# Editing a minibinder against a phage gp6-like head-tail connector protein

The target was a phage gp6-like head-tail connector protein from Bacillota.

Target sequence: MTLEELKNYLRVDGTEEDALLGSIQIAAEKYLENAGIAKDYTNDLYSIAVKLLVTHWYENRNAVVVGSISKNMEFSLSSIMAQLKYCGGDII

Starting minibinder: LSKAVFRVIADYIYKNFGEDPYFRLMNARDDREILDVVRKIKKKKTSNKSKRRILKIFIKIIEQAL

Predicted structure:
């Protein structure tokens, strides 16, 4: 996922936060890797998981430590992660 | 349903199914209405199996939030 795609998704203008957004995306990819989910942007479900994490940390960047997730977010993310781990991005 | 989850769903719907279903999502008043919109999109169907699977996952997530 390109930085431009991420900025458009988050509705971020300018370049002031490019380094922050890049760092949050790397943290999201590492979070999923540590959970046993290999980087695979050809899998839409992987892209959704990254967007979910990036949105969570970006929108709450003053209140939530990057690498931490809220209880409500954890619930939704766990469903996606289980599908990625168990099915390996299987369509069914 | 968390703000981050809703935004991811809305973005996916906009990019893959267009503005009309997206605006119906944005006008939804609660999680039940969000669920109804996503179910209708899945029911109108897409020939793309991957997109149908992702809509199934979204429906499951929303149902568990109700």
């Amino acid at each position: 996922m390109t930085l431009e795609e991420l900025k458009n998704y988050l509705r971020v203008d300018g370049t002031e936060e490019d380094a922050l957004l890049g760092s949050i995306q790397i943290a999201a990819e590492k979070y999923l890797e540590n959970a046993g989910i290999a980087k695979d942007y050809t899998n839409d479900l992987y892209s959704i998981a990254v967007k979910l994490l990036v949105t969570h940390w970006y929108e709450n960047r003053n209140a939530v430590v990057v690498g931490s997730i809220s209880k409500n977010m954890e619930f939704s993310l766990s469903s996606i992660m289980a599908q990625l781990k168990y099915c390996g991005g299987d369509i069914i | 349903l968390s703000k981050a989850v809703f935004r991811v769903i809305a973005d996916y719907i906009y990019k893959n199914f267009g503005e009309d279903p997206y605006f119906r999502l944005m006008n939804a008043r609660d999680d039940r209405e969000i669920l109804d919109v996503v179910r209708k999109i899945k029911k109108k169907k897409t020939s793309n199996k991957s997109k149908r699977r992702i809509l199934k996952i979204f429906i499951k997530i929303i149902e568990q939030a109700l």

All structures and outcomes here come from prediction, and none from measurement.

## 1. Arg53His

With Arg53His in binder helix 4, the target was predicted to be engaged about as well as by the starting design, the first baseline. Arginine had only grazed target Gln83, Cys87 and Ile91, whereas histidine hydrogen-bonded to Gln83 and packed against Ile91. These closer contacts brought no clear advantage, and the edit was not kept.

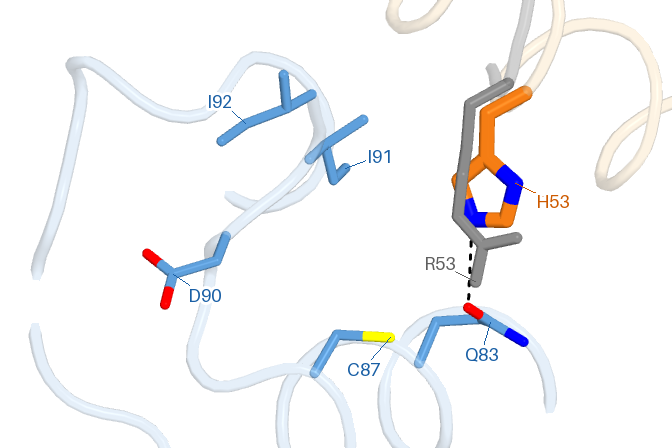
Arg53His near target Gln83, Cys87 and Ile91, with the old side chain gray, the new one orange and target residues blue. Each close-up shows one of several predicted models, with close polar atoms joined by dashes; the text goes by what most predictions agree on, which may be fewer bonds.

## 2. Ile54Leu

When the binder took on Ile54Leu in helix 4, its predicted engagement was impaired. Isoleucine had rested against target Asp44 and Ile48, but the leucine design could not be placed reliably. Leucine is equally large and branches farther from the backbone, so shape may have mattered. The baseline stood.

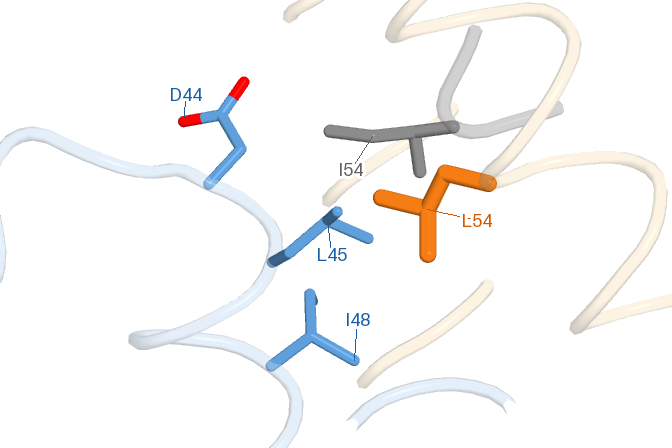
Ile54Leu beside target Asp44, Leu45 and Ile48.

## 3. Ala4Ile

With Ala4Ile in binder helix 1, the modelled complex stayed about as strong as the baseline. Isoleucine lay against target Thr55 and His56, as alanine had, and neighboring binder Val5 picked up target Ser76. The site evidently had room for a larger side chain, but the edit was not adopted here.

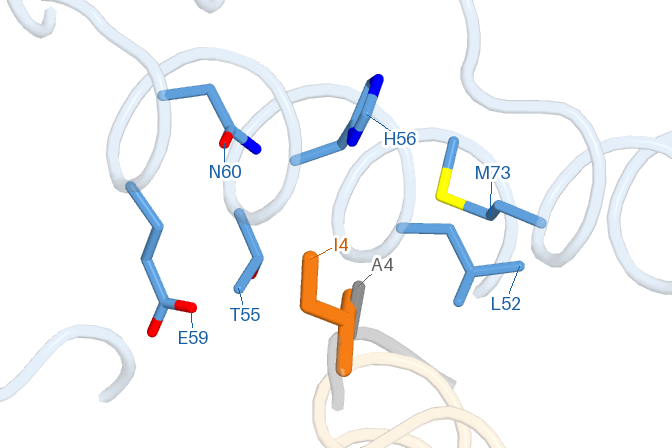
Ala4Ile near target Thr55, His56 and Met73.

## 4. Ala4Ile + Gln64Pro

Introducing Ala4Ile + Gln64Pro left predicted affinity close to that of the baseline. Binder Ile4 now reached target Met73 as well as Thr55 and His56, and binder Val5 again met Ser76. Proline retained glutamine's packing against target Phe75. It usually disrupts helices, but may have been tolerated this near the end of helix 4. Neither edit was kept.

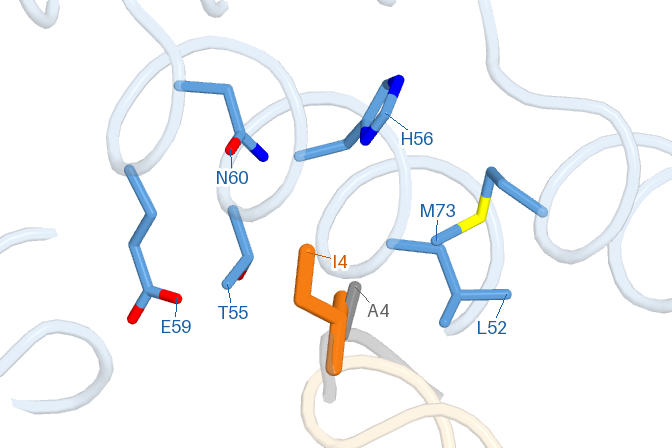
Ala4Ile from this pair, with target Thr55, His56 and Met73.

## 5. Arg7Met + Tyr12Arg

With Arg7Met + Tyr12Arg in helix 1, the target was predicted to be engaged far worse than by the baseline. Binder Arg7 had formed a salt bridge with target Glu59 and a hydrogen bond to the backbone of Tyr9, while binder Tyr12 had covered target Ile48.

No dependable arrangement of the new complex emerged. Methionine cannot replace arginine's polar interactions, and arginine at position 12 would bring charge to a nonpolar contact. Either could have contributed, and both were dropped.

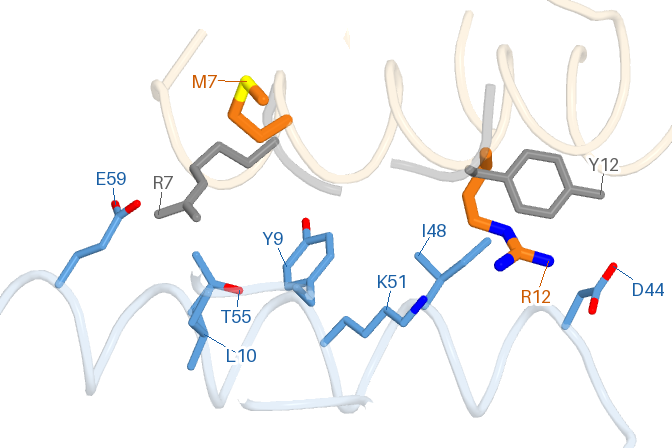
Arg7Met + Tyr12Arg with target Tyr9, Ile48 and Glu59.

## 6. Phe58Arg

Once the binder took on Phe58Arg in helix 4, its predicted engagement was severely impaired. Phenylalanine had packed against target Ile48, and without it the binder's position became uncertain. A flexible, charged side chain was probably a poor substitute for a flat, nonpolar ring there. The baseline was retained.

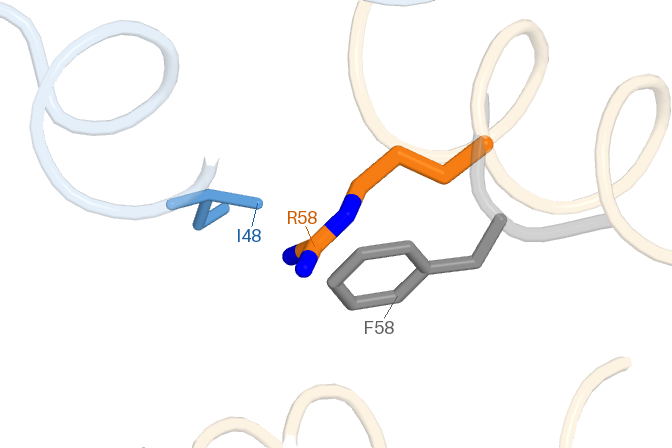
Phe58Arg beside target Ile48, with the variant laid onto the earlier design's pose.

## 7. Phe58Tyr

Owing to Phe58Tyr, the predicted complex weakened greatly. Tyrosine adds only a hydroxyl to the ring that had met target Ile48, yet this design also lacked a trustworthy placement. Together with the arginine result, this suggested a snug site with little tolerance for extra length or polarity. Binder Phe58 stayed.

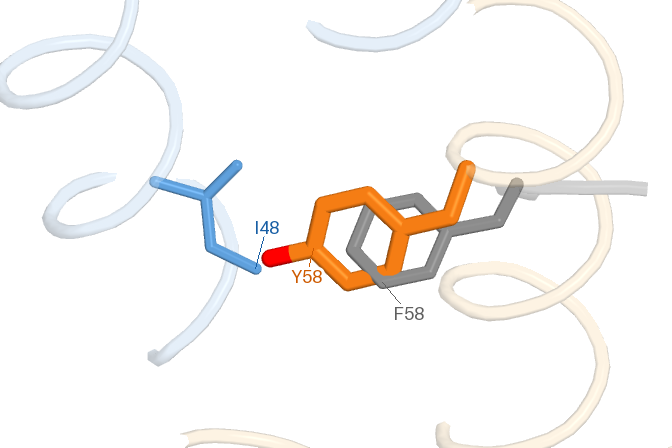
Phe58Tyr next to target Ile48.

## 8. Ala4Ile + Ile57Leu

Introducing Ala4Ile + Ile57Leu raised predicted affinity far above the baseline. In helix 4, binder residue 57 exchanged target Leu45 and Gln83 for Ile80. Binder Ile4 added target Leu52 and Met73 to alanine's contacts with Thr55 and His56.

Nearby, binder Ser2 met target Asn72 and formed a backbone hydrogen bond with it, while binder Val5 traded Leu52 for Met73. Binder Val8 lost its backbone hydrogen bond to target Tyr9, and binder Ile54 left Ile48.

Because Ala4Ile alone had made little difference, the gain appeared to need Leu57, possibly in cooperation with Ile4. Leucine's shape may have let both helices settle more favorably. This design became the baseline.

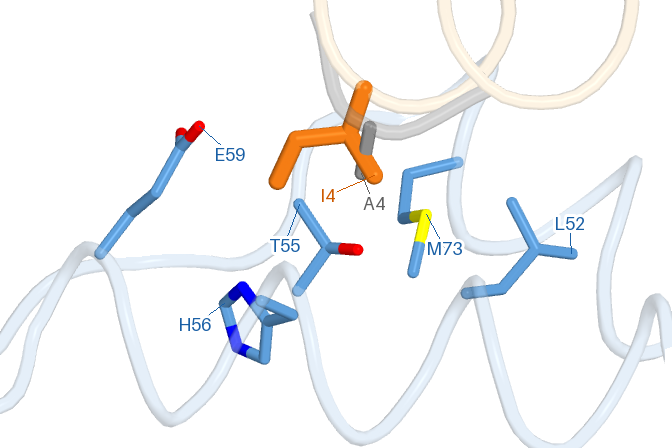
Ala4Ile from this pair, among target Leu52, Thr55, His56 and Met73.

## 9. Arg7Leu

With Arg7Leu in place, the target was predicted to be engaged less well than by the baseline. Arginine had packed against target Tyr9 and Leu10, hydrogen-bonded to their backbones and paired with Glu59. Leucine merely brushed Tyr9, and binder Ile54 lost target Ile91. Arginine's polar interactions seemed to outweigh any repulsion from nearby target Arg11, so it was retained.

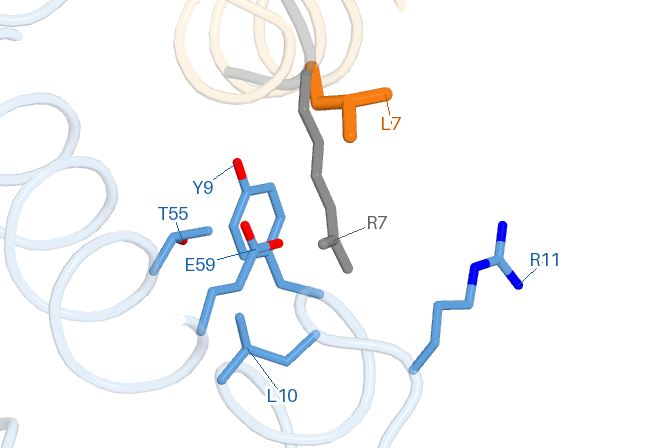
Arg7Leu with target Tyr9, Leu10, Arg11 and Glu59.

## 10. Val5Ile + Leu57Val

When the binder took on Val5Ile + Leu57Val, its predicted engagement fell sharply. In helix 1, residue 5 kept target Ser76 but lost Met73. The shorter Val57 touched target Gln83 instead of Ile80, which binder Ile61 picked up. Binder Ser2 let go of Asn72, and binder Ile4 of Leu52.

Several contacts gained in design 8 were thus undone, although the damage could not be assigned to one edit. Both were discarded.

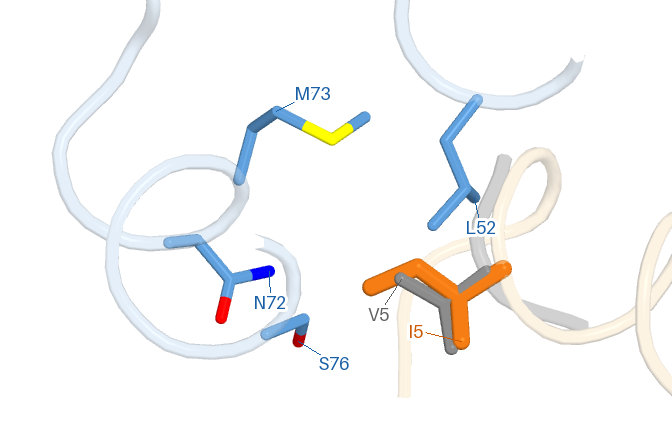
Val5Ile near target Asn72, Met73 and Ser76.

## 11. Ile54Thr + Ile61Met

With Ile54Thr + Ile61Met in helix 4, the modelled complex held up about as well as the baseline. The smaller Thr54 kept target Leu45 but gave up Asp44 and Ile91. Met61 swapped target Phe75 for Ile80, retaining Ser76 and a backbone hydrogen bond with Asn72.

Elsewhere, binder Tyr12 hydrogen-bonded to Asp44 and binder Leu57 reached Leu45, while binder Arg53 lost hold of Ile91. Gains and losses may have balanced. Threonine also shares isoleucine's branching near the backbone, which leucine lacks. Neither edit was carried forward.

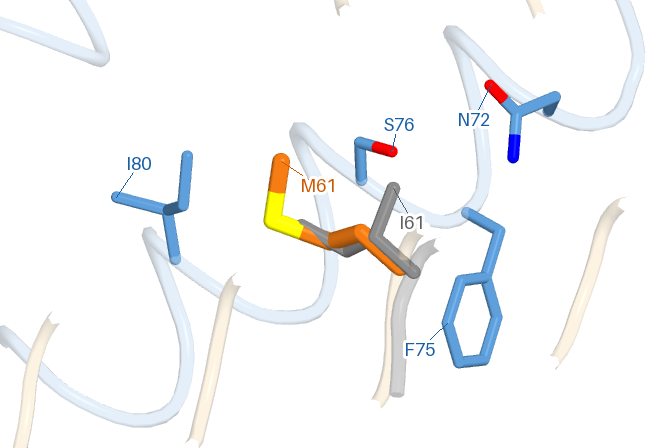
Ile61Met with target Asn72, Phe75, Ser76 and Ile80.

## 12. Val8Ala

Introducing Val8Ala into helix 1 raised the binder's predicted affinity. Valine had packed against target Ile48, Lys51 and Leu52. Alanine gave up that packing but restored the backbone hydrogen bond to target Tyr9 that had disappeared in design 8.

A smaller side chain may have let the helix sit more comfortably against the target, and alanine also favors helices more than valine does. This design became the baseline, carrying Ile4, Ala8 and Leu57.

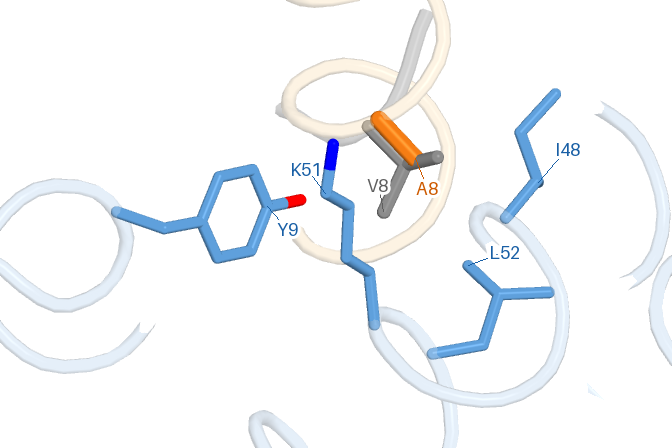
Val8Ala facing target Tyr9, Ile48, Lys51 and Leu52.

## 13. Lys51Glu + Ile61Met

With Lys51Glu + Ile61Met in helix 4, the target was predicted to be engaged about as well as by the baseline. Binder residue 51 had no lasting contact with the target in either form, which probably explained why reversing its charge was tolerated. Met61 again exchanged target Phe75 for Ile80 while keeping Ser76 and the backbone bond with Asn72. The baseline was unchanged.

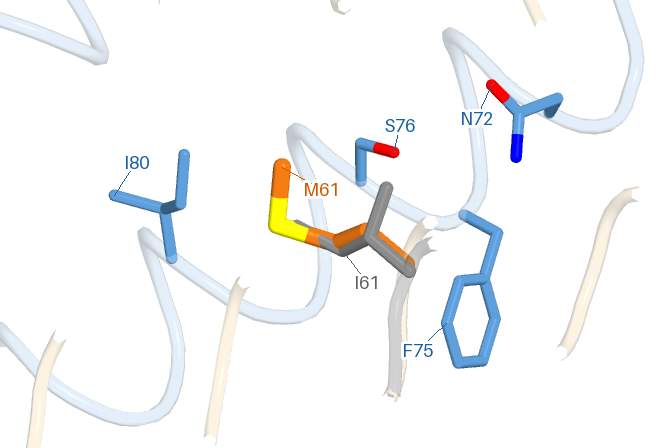
Ile61Met from this pair, near target Asn72, Phe75, Ser76 and Ile80.

## 14. Lys60Gln

When the binder took on Lys60Gln in helix 4, its predicted engagement was essentially preserved. Lysine had leaned against target Phe75, which glutamine only skimmed. Neither that packing nor the positive charge appeared essential, but the edit offered no clear gain and was not kept.

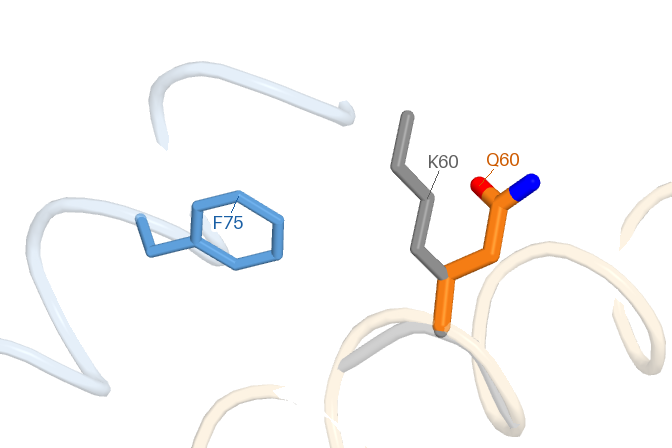
Lys60Gln beside target Phe75.

## 15. Ile4Met + Phe58Leu

Owing to Ile4Met + Phe58Leu, the predicted complex weakened greatly. Binder Met4 kept target Thr55, His56 and Met73 but lost Leu52. Binder Leu58 no longer held Ile48 or any other target residue steadily. New contacts from binder Leu57 to Leu45 and Ser79, and from binder Ile61 to Ile80, did not compensate.

Nonpolar character alone may not have sufficed at position 58, though Met4 could have shared the blame. Both edits were dropped.

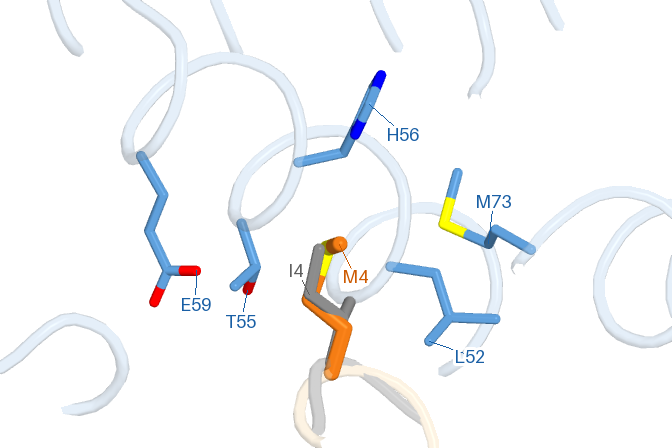
Ile4Met among target Leu52, Thr55, His56 and Met73.

## 16. Tyr12Arg + Lys15Arg

Introducing Tyr12Arg + Lys15Arg into helix 1 lowered predicted affinity steeply. Binder Tyr12 had packed against target Asp44 and Ile48, and binder Lys15 had sat close to the like-charged target Lys51. The edited binder could not be positioned with confidence.

Arginine at position 12 might have paired with Asp44, but it removed an aromatic contact and added positive charge near target Lys51. Both designs containing it fared badly, though neither isolated it. The baseline stood.

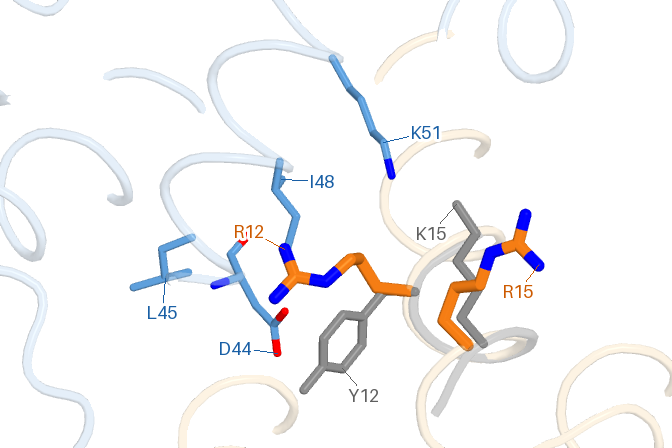
Tyr12Arg + Lys15Arg near target Asp44, Ile48 and Lys51, with the variant laid onto the earlier design's pose.

## 17. Lys49Leu + Leu57His

With Lys49Leu + Leu57His in helix 4, the target was predicted to be engaged far worse than by the baseline. Binder residue 49 lost its packing against target Ile92. His57 kept target Ile80 and added Ser79 and Gln83, while binder Tyr12 gained a hydrogen bond to Asp44 and binder Ile61 reached Ile80.

However, binder Ser2 lost Asn72 and binder Val5 lost Met73, echoing design 10. A polar ring at position 57 may have unsettled the fit, but its effect could not be separated from that of Leu49. Neither edit was kept.

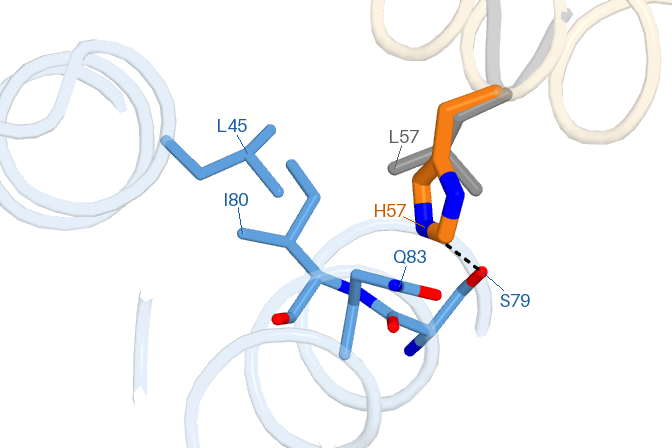
Leu57His with target Ser79, Ile80 and Gln83.

## 18. Ile4Leu + Val5Tyr

Once the binder took on Ile4Leu + Val5Tyr, its predicted engagement was severely impaired. Binder Ile4 had fitted among target Leu52, Thr55, His56 and Met73, with binder Val5 against Met73 and Ser76. The new design yielded no credible placement. Tyrosine's bulk or leucine's different branching could have crowded this patch, and both edits were discarded.

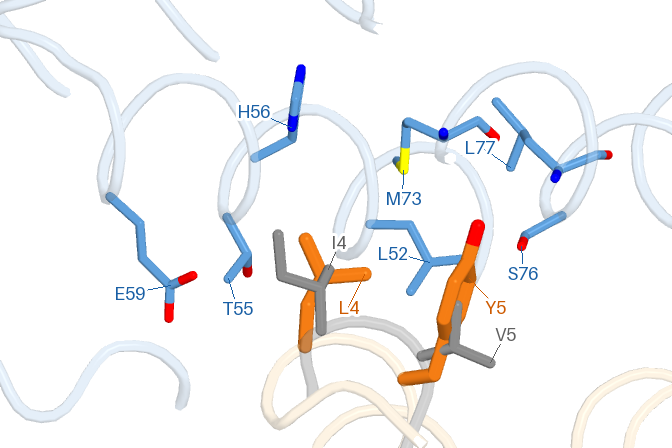
Ile4Leu + Val5Tyr near target Leu52, His56, Met73 and Ser76.

## What this target wants from a binder

The best design overall was design 12, which carried Ala4Ile + Val8Ala + Ile57Leu. It had a confidently modelled interface and was predicted to bind far better than the start.

Final sequence: LSKIVFRAIADYIYKNFGEDPYFRLMNARDDREILDVVRKIKKKKTSNKSKRRILKLFIKIIEQAL

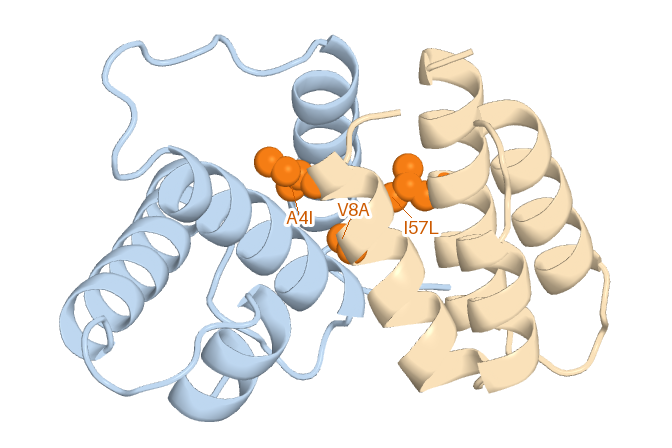
The whole final complex, with the target pale blue, the binder pale orange and side chains that differ from the start as orange spheres.

Binder helices 1 and 4 carried the interface. In helix 1, the predictions favored compact nonpolar side chains at positions 4 and 5: isoleucine against target Leu52, Thr55, His56 and Met73, and valine against Met73 and Ser76. They favored a small alanine at position 8 and arginine at position 7, reaching target Glu59 and the Tyr9 backbone. Binder Tyr12 over target Ile48 seemed worth keeping. Binder Ser2 at target Asn72 and binder Asp11, paired with target Lys51, supplied further polar contacts but were never edited.

In helix 4, the predictions favored leucine at position 57 against target Ile80, alongside Ile4, and phenylalanine at position 58 against Ile48. Position 54 accepted isoleucine or, in a paired design, threonine. Binder positions 51, 53, 60, 61 and 64 tolerated the replacements tried.

The predictions argued against replacing binder Phe58, removing Arg7 or placing leucine at position 54. Less certainly, since the edits came in pairs, they disfavored arginine at 12, larger side chains at 5, methionine or leucine at 4, and valine or histidine at 57. Side-chain shape and fit appeared to matter more than added bulk or extra contacts.